The starting design is a 90-residue helical minibinder that lies against an AhpD family alkylhydroperoxidase from Ancylomarina subtilis, mainly through its first and third helices. Every structure here is predicted, and each binding outcome comes from scoring those models, not from measurement.

Target sequence: MWEDIMERSKIYEEMEQMLGLVPSMFKSIPDASLELEWRLFKTVQLEGASLDGKQRELIGLGISAVSKCRYCIYFHTMLAKLNGATDEEIQETMHYAKASAGWSAYINGMQIDFDAFTKEIDAVCAHVREMNMQN

Starting design: VLSVDEQMEEQRRLQRELFAMVEEGLTLAQARRAYAEFQAILARAEAALAEAGGDDEETLHRRRIVREGARFLVKILRNAVANLERAERQ

Folding the sequences together gives this model.
């Protein structure tokens, strides 16, 4: 334990080198959890896997818009731009999030029959596929 | 040859300059310049680790976090250049 524990100051030093500062939200994380939280943050938020950084940050931005978290909106906007997102892509992401959330409110409020809905979506997809195959 | 402290300060300075540009959105030229700068930092960090003779554990740890920080930004900036090149083609 004593040989395997990374001291808080060493974790902060890595944050400074990767992020340019120690984000204050990490400073209140308990000692027992800090290294694990930082490793998870690096893995999920910074490194990713199959999705590239722009894709991940625009997804996060759409989630943040609907959840109305101003911290998350700023975080994802800035990291998306760092990964090369354009202003147009930011605007499109926000407008798409609004549209999707609006449809969610409507179809749940009207209690649209889910079984009928799935059949309709399947039929739409079959129609689109049929049209593409005819060309 | 830079000490590890000098390498850490150079990297932090360039990071601050990069992050200051991001709010307005990176231009392709800015992304390409930053990419080249952090590739150079990464290469120096890797060379310093290859010449590790005589460094204590504290210094080795710091050299490793310089390398990892540089790797992180190189990955992001490679992606930024690719995305900005694609956007200009549109």
């Amino acid at each position: 334990m004593w040989e395997d524990i990374m001291e808080r100051s060493k974790i902060y030093e890595e944050m400074e080198q990767m992020l340019g500062l120690v984000p204050s939200m990490f400073k209140s994380i308990p000692d027992a959890s800090l290294e694990l939280e930082w490793r998870l943050f690096k893995t999920v938020q910074l490194e990713g896997a199959s999705l590239d950084g722009k894709q991940r940050e625009l997804i996060g931005l759409g989630i943040s818009a609907v959840s109305k978290c101003r911290y998350c909106i700023y975080f994802h906007t800035m990291l998306a731009k760092l990964n090369g997102a354009t202003d147009e892509e930011i605007q499109e992401t926000m407008h798409y999030a609004k549209a999707s959330a609006g449809w969610s409110a409507y179809i749940n409020g009207m209690q649209i029959d889910f079984d009928a809905f799935t059949k309709e979506i399947d039929a739409v997809c079959a129609h689109v596929r049929e049209m593409n195959m005819q060309n | 040859v830079l000490s590890v402290d000098e390498q850490m300060e150079e990297q932090r300075r360039l990071q601050r300059e990069l992050f200051a540009m991001v709010e307005e959105g990176l231009t392709l030229a800015q992304a390409r310049r930053a990419y080249a700068e952090f590739q150079a930092i990464l290469a120096r960090a890797e060379a310093a680790l290859a010449e590790a003779g005589g460094d204590d554990e504290e210094t080795l740890h710091r050299r490793r976090i310089v390398r990892e920080g540089a790797r992180f930004l190189v990955k992001i900036l490679r992606n930024a250049v690719a995305n900005l090149e694609r956007a200009e083609r549109q």

The binder's first helix runs from target Glu13 and Gln17 across to target Met78, Lys81 and Leu82. Its third helix covers target Met18 and Leu46, forms salt bridges with target Glu13 and Glu47, and ends beside target Asn83 and Gly84. Edited positions are always the binder's, and the starting design is the initial working design.

The first variant changes Met8 to Leu, Gln15 to Tyr and Ile76 to His. Met8 touches target Glu13 and Gln17, Gln15 hydrogen-bonds to the target Gln17 backbone, and Ile76 rests on target Leu82 and Asn83. The variant's affinity is estimated to be lower than the working design's, and it is set aside. Tyr15 spreads over target residues 17 to 20 and His76 adds hydrogen bonds, but Leu8 loses target Glu13 and binder Lys75 loses its salt bridge to target Glu47. Burying a polar histidine may also be costly, though no edit is isolated.

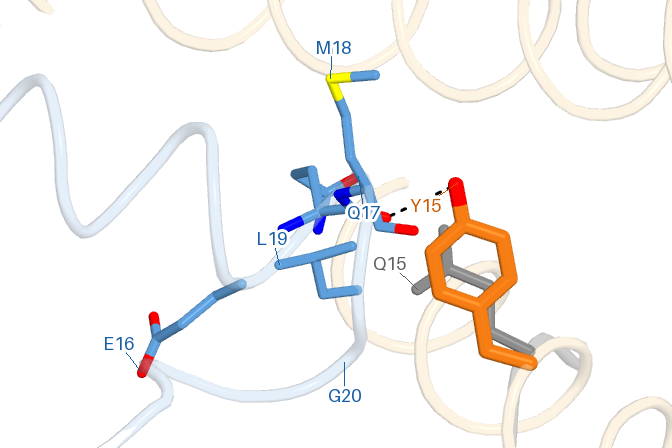
Gln15 to Tyr beside target Glu16 to Gly20, with the old side chain gray, the new one orange and target residues blue. In every panel, a dashed line is a polar contact in that particular model; the discussion ignores those that don't recur across predictions.

The next variant changes Gln7, which has no stable target contact, to Ile, and His61, which touches target Lys10, to Phe. Predicted binding goes up, and both edits enter the working design. Ile7 makes no lasting contact either, while Phe61 lies against target Lys10 and Glu13, and binder Val66 reaches target Gln17. The nonpolar ring plausibly suits the hydrocarbon stems of these charged residues, although Ile7 could contribute indirectly.

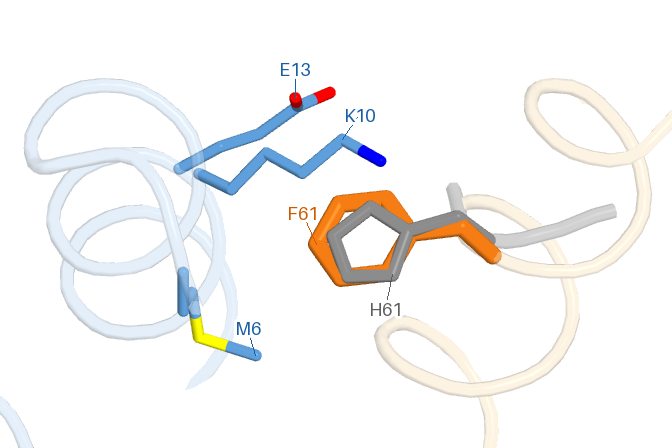
His61 to Phe near target Met6, Lys10 and Glu13.

Gln15, now hydrogen-bonded to the backbone of target Gln17 and Met18, is changed alone to Ile. In simulations, this variant is predicted to bind more favorably, and it becomes the working design. Ile15 gives up those bonds and settles against target Met18, Leu19 and Gly20, suggesting that compact nonpolar contact is worth more here. Tyrosine covered the same patch, but its companion edits prevent a direct comparison.

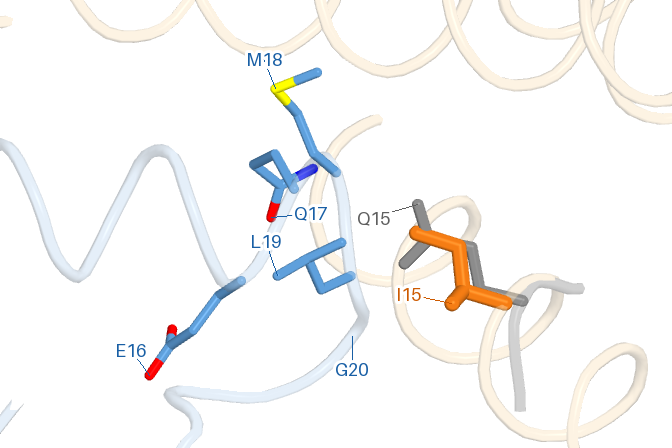
Gln15 to Ile beside target Glu16 to Gly20.

Arg12, which lies against target Glu16 and hydrogen-bonds to target Gln17, is changed to Ser. The variant and the working design are predicted to bind about equally, so Arg12 stays. Ser12 keeps a bond to target Gln17 and adds one to the target Glu16 backbone, apparently making up for the lost reach.

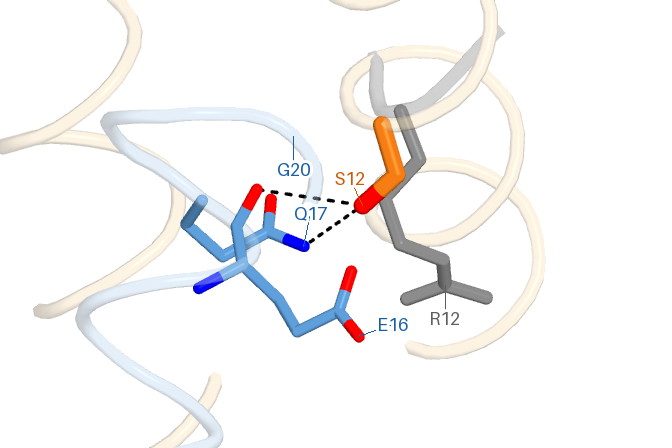
Arg12 to Ser near target Glu16, Gln17 and Gly20.

Another variant changes Gln11 to Asn, Leu18 to Ala and Phe72 to Leu. Gln11 bonds to the target Gln17 backbone, Leu18 touches target Leu82, and Phe72 covers target Met18 and Leu46. Introducing these edits is expected to raise binding, and all are carried forward. Asn11 bonds to both the backbone and side chain of target Gln17, Ala18 only grazes target Leu82, and Leu72 keeps the ring's partners. Binder Phe19 shifts from target Leu19 to Leu79. The smaller side chains may let the helices seat better, but the credit cannot be divided.

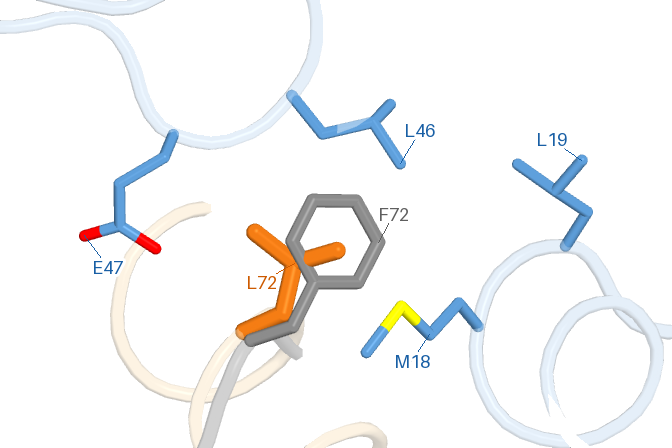
Phe72 to Leu near target Met18, Leu19, Leu46 and Glu47.

Ala70 is next changed to Ser, Leu77 to Phe and Leu84 to Tyr. The first two brush target Gln17 and Leu82, respectively, and Leu84 rests on target Gly84. Estimated affinity is lower than the working design's, so none is kept. Phe77 meets target Leu82, and Tyr84 reaches target Thr86 and the Lys81 backbone, but binder Ile76 and Asn79 lose their contacts with target Asn83. The added bulk may displace this end of the helix.

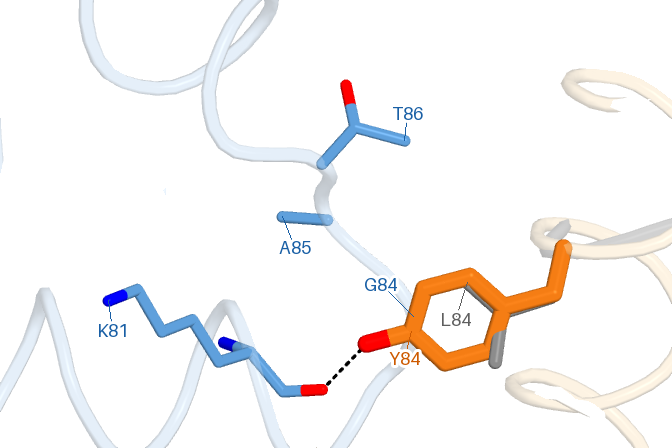
Leu84 to Tyr near target Lys81, Gly84 and Thr86.

The following variant changes Asn11 to Asp, Phe19 to Ile and Leu26 to Gln. Asn11 bonds to target Gln17, Phe19 covers target Leu79 and Leu82, and Leu26 also touches target Leu82. Predicted binding drops sharply, and the variant is discarded. It cannot be placed reliably on the target, leaving only general chemistry as a guide: Asp lacks the amide's hydrogen-bond donor, and the other edits reduce nonpolar cover.

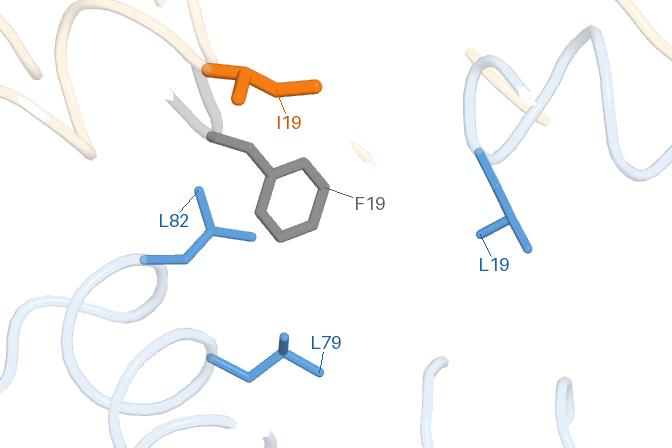
Phe19 to Ile near target Leu19, Leu79 and Leu82.

Glu68, which only skims target Met18, is changed to Lys. The modelled variant is predicted to bind far less favorably, and Glu68 is retained. No dependable binding geometry emerges. Repulsion from nearby target Lys42 is conceivable, but the contacts do not explain so large an effect.

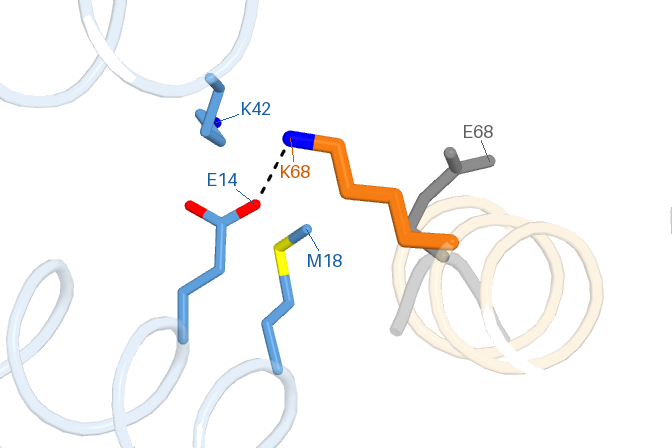
Glu68 to Lys near target Glu14, Met18 and Lys42.

A further variant changes Glu6 to Gln, Met21 to Leu and, in the second helix, Ala36 to Gly. None of these holds a contact with the target. Variant and working design are predicted to bind alike, and the edits are not adopted. The replacements also stay clear of the target, which probably explains the tolerance.

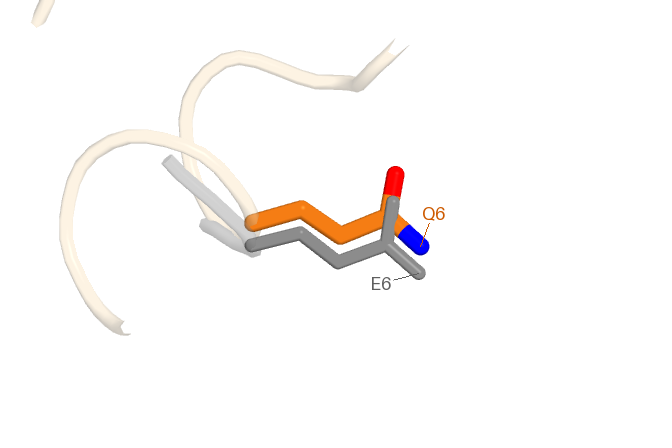
Glu6 to Gln, with no target residue close enough to draw.

Asp56, a loop residue without a stable target contact, is changed to Ser. The edit is expected to leave binding intact, and the working design stands. Ser56 finds no partner either, so the charge here seems unimportant.

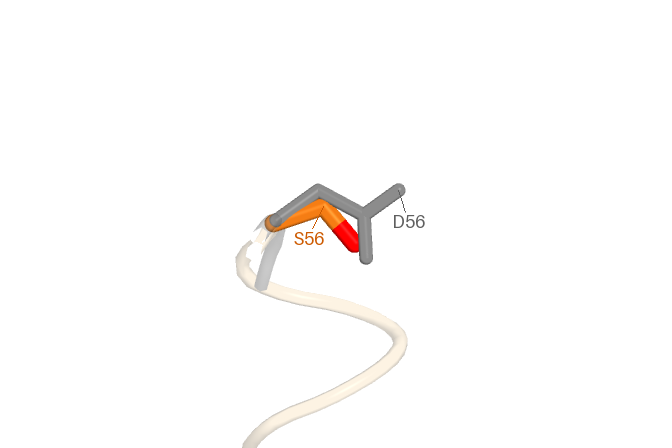
Asp56 to Ser, with no target residue near enough to show.

Met8 is then changed to Phe, Gly69 to Ala and Leu72 back to Phe. Met8 touches target Gln17 and bonds to it through the backbone, Gly69 grazes target Gln17 and Met18, and Leu72 covers target Met18 and Leu46. Estimated affinity is far below the working design's, and the variant is dropped. Phe8 loses the bond, Ala69 presses on target Gln17 and Met18, and binder Arg71 loses its salt bridge to target Glu47. Phe72 keeps the same partners and was accommodated earlier, so combined crowding is a plausible cause.

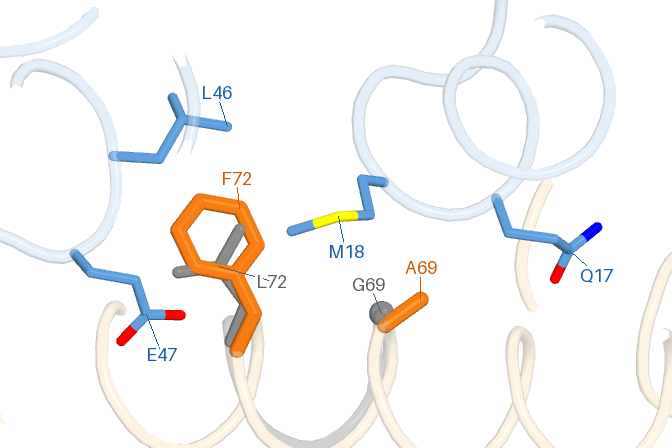
Leu72 to Phe and Gly69 to Ala near target Gln17, Met18, Leu46 and Glu47.

Glu23, which hydrogen-bonds to target Tyr74 and touches target Met78, is changed to Arg. Predicted binding stays about where it was, and Glu23 remains. Arg23 makes only glancing contact with either partner, and binder Leu26 leaves target Leu82, suggesting that these contacts contribute little.

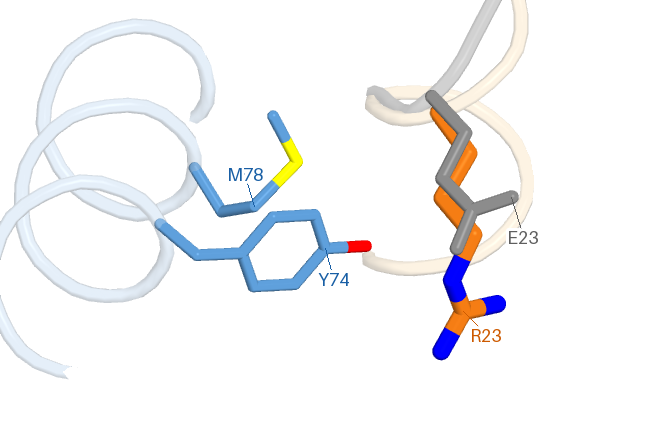
Glu23 to Arg near target Tyr74 and Met78.

The next edits are Asn11 to Leu and Leu77 to Ile. Asn11 bonds to target Gln17, while Leu77 just brushes target Leu82. In the simulated complex, computed binding is far less favorable, and neither edit is kept. Leu11 cannot hydrogen-bond through its side chain and scarcely meets target Gln17, binder Met8 loses its bond there too, and Ile77 has no lasting contact. The lost polar anchor is the likelier cause, though it is not isolated.

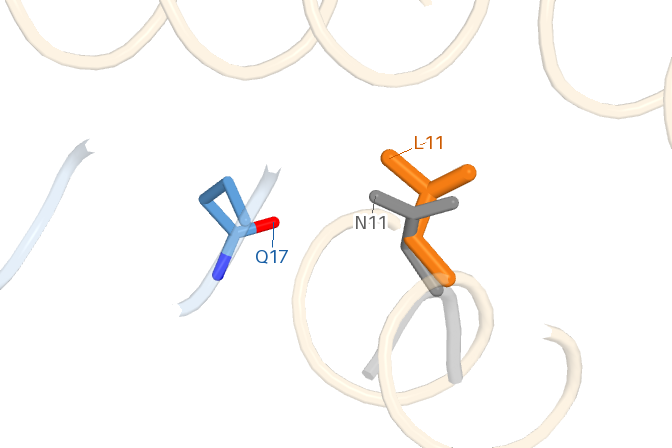
Asn11 to Leu beside target Gln17.

Ile76, on target Leu82 and Asn83, is changed to Leu, and Leu84, on target Gly84, to Ala. The variant is predicted to bind much more weakly than the working design and is set aside. Its placement is uncertain, but altered branching at 76 or lost cover at 84 could loosen this end of the interface.

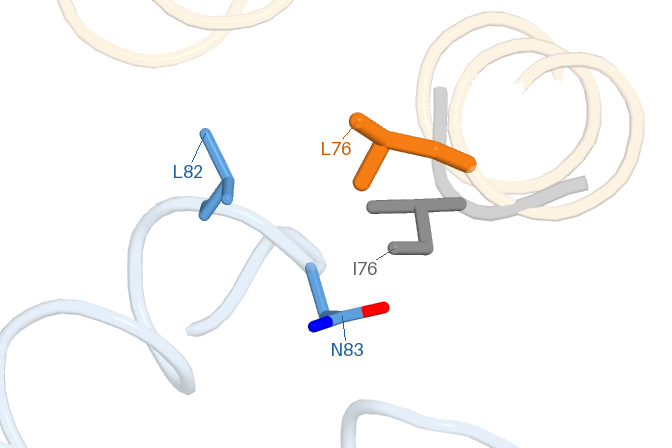
Ile76 to Leu near target Leu82 and Asn83.

Phe19 is changed to Met and Ile65 to Leu. Phe19 spans target Leu79 and Leu82, and Ile65 lies across target Glu13, Glu14 and Gln17. These edits are expected to lower binding greatly and are not carried forward. Met19 loses target Leu79 and Leu65 loses target Gln17. Both remain nonpolar, so side-chain shape appears to matter at one or both positions.

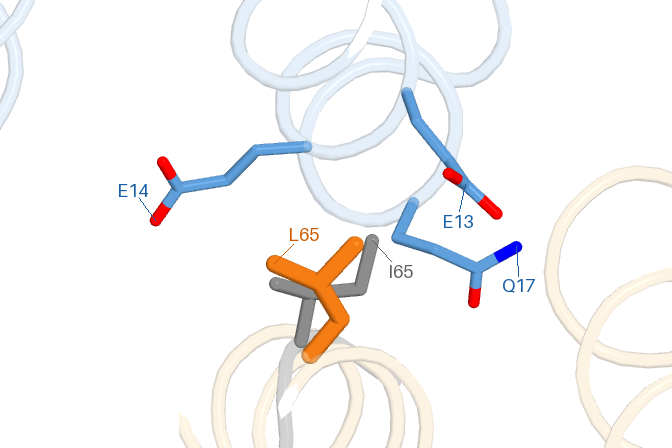
Ile65 to Leu near target Glu13, Glu14 and Gln17.

Another variant changes Asn11, bonded to target Gln17, to Thr, and Phe61, now resting on target Met6 and Lys10, to Asp. Its estimated affinity is much lower, and the working design is unchanged. Thr11 keeps the bond to the target Gln17 side chain but loses the backbone one. Asp61 trades nonpolar cover for a salt bridge with target Lys10, and binder Glu68 ends up close to the like-charged target Glu47. An exposed salt bridge probably cannot offset all this.

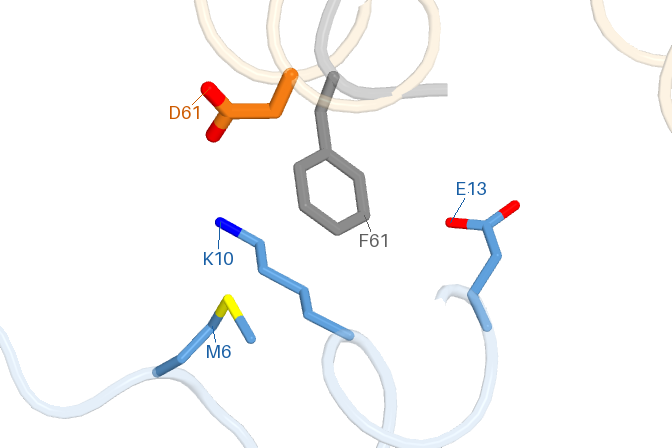
Phe61 to Asp near target Met6, Lys10 and Glu13.

Arg12 is then changed to Leu, Phe19 to Leu and Arg62 to Asn. The arginines form salt bridges with target Glu16 and Glu13, respectively, and Phe19 covers target Leu79 and Leu82. Predicted binding falls steeply, and the edits are discarded. The model finds no convincing placement. Since serine was tolerated at 12, suspicion falls more on losing Phe19 or Arg62, although leucine at 12 is not tested alone.

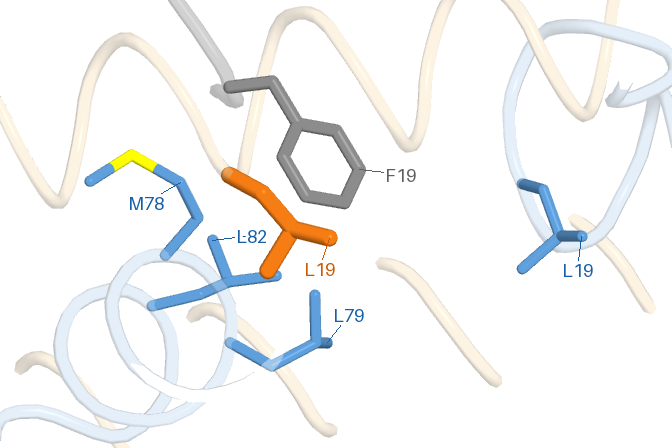
Phe19 to Leu, laid onto the earlier design's pose, near target Leu19, Met78, Leu79 and Leu82.

Gly69, close to target Gln17 and Met18, is changed to His, and binder Asn83 to Arg. That asparagine touches target Gly84 and bonds to target Lys54 and the target Asn83 backbone. In simulations, the variant is predicted to bind far less favorably, so it is dropped. Its position on the target is unresolved. Histidine may not fit where glycine sat, and arginine could be repelled by target Lys54.

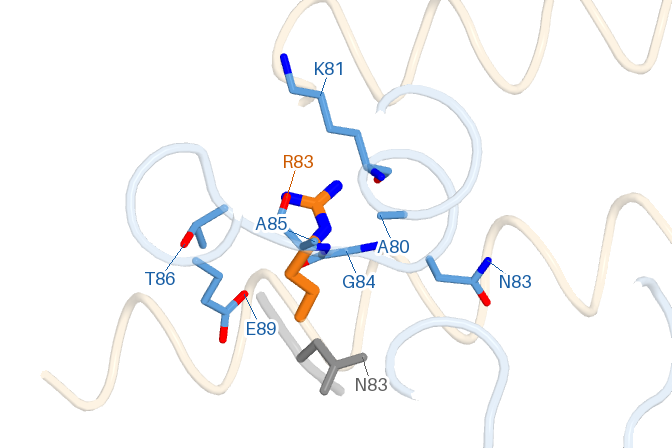
Binder Asn83 to Arg, laid onto the earlier design's pose, near target Lys81, Asn83, Gly84 and Glu89.

Leu73, in slight contact with target Met18, is changed to His. Variant and working design are predicted to bind about equally, and Leu73 stays. His73 bonds to the target Met18 backbone, but binder Arg12 loses its salt bridge and binder Ile76 leaves target Asn83, so the effects may cancel.

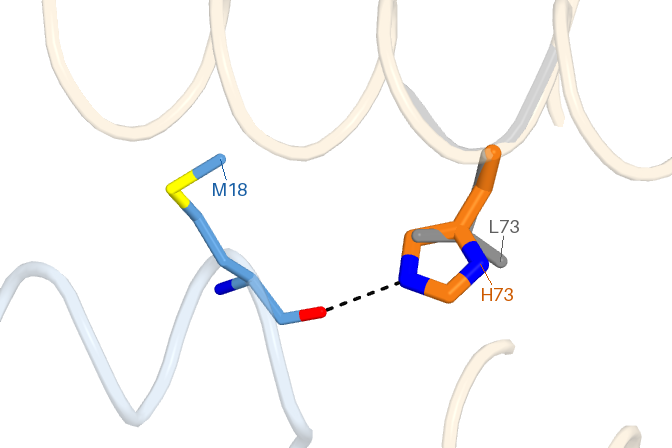
Leu73 to His beside target Met18.

The best design overall carries Gln7 to Ile, Gln11 to Asn, Gln15 to Ile, Leu18 to Ala, His61 to Phe and Phe72 to Leu. It is predicted to bind far better than the starting design, with a confidently modelled interface.

Final design: VLSVDEIMEENRRLIREAFAMVEEGLTLAQARRAYAEFQAILARAEAALAEAGGDDEETLFRRRIVREGARLLVKILRNAVANLERAERQ

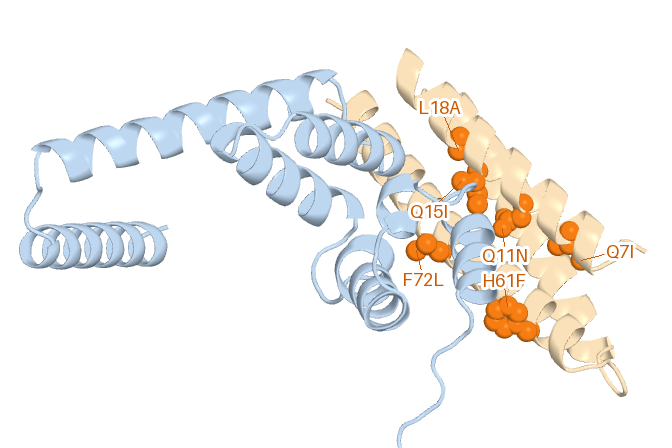
The whole final complex, with the target pale blue, the binder pale orange and side chains that differ from the start as orange spheres.

The predictions favor a binder that pairs closely fitted nonpolar side chains with a polar anchor at target Gln17. They prefer a short amide at binder position 11 for that anchor, a branched nonpolar residue at 15 against target Met18 to Gly20, and an aromatic ring at 19 over target Leu79 and Leu82. Along the third helix, they favor Phe61 on target Met6 and Lys10, Ile65 across target Glu13, Glu14 and Gln17, Leu72 on target Met18 and Leu46, and Ile76 on target Leu82 and Asn83. Basic residues at 62, 71 and 75 complement target Glu13 and Glu47, while binder Asn79 and Asn83 bond around target Asn83. Of these preferences, only Ile15 is supported by an isolated edit.

The models argue against lysine at binder position 68 and, less directly, against enlarging Gly69, replacing Asn11 or Phe19, or assuming that leucine can stand in for isoleucine at 65 or 76. They tolerate the edits tried away from the interface, as well as Ser12, Arg23 and His73, and they suggest that an added hydrogen bond or salt bridge is worth little when it costs an existing fit.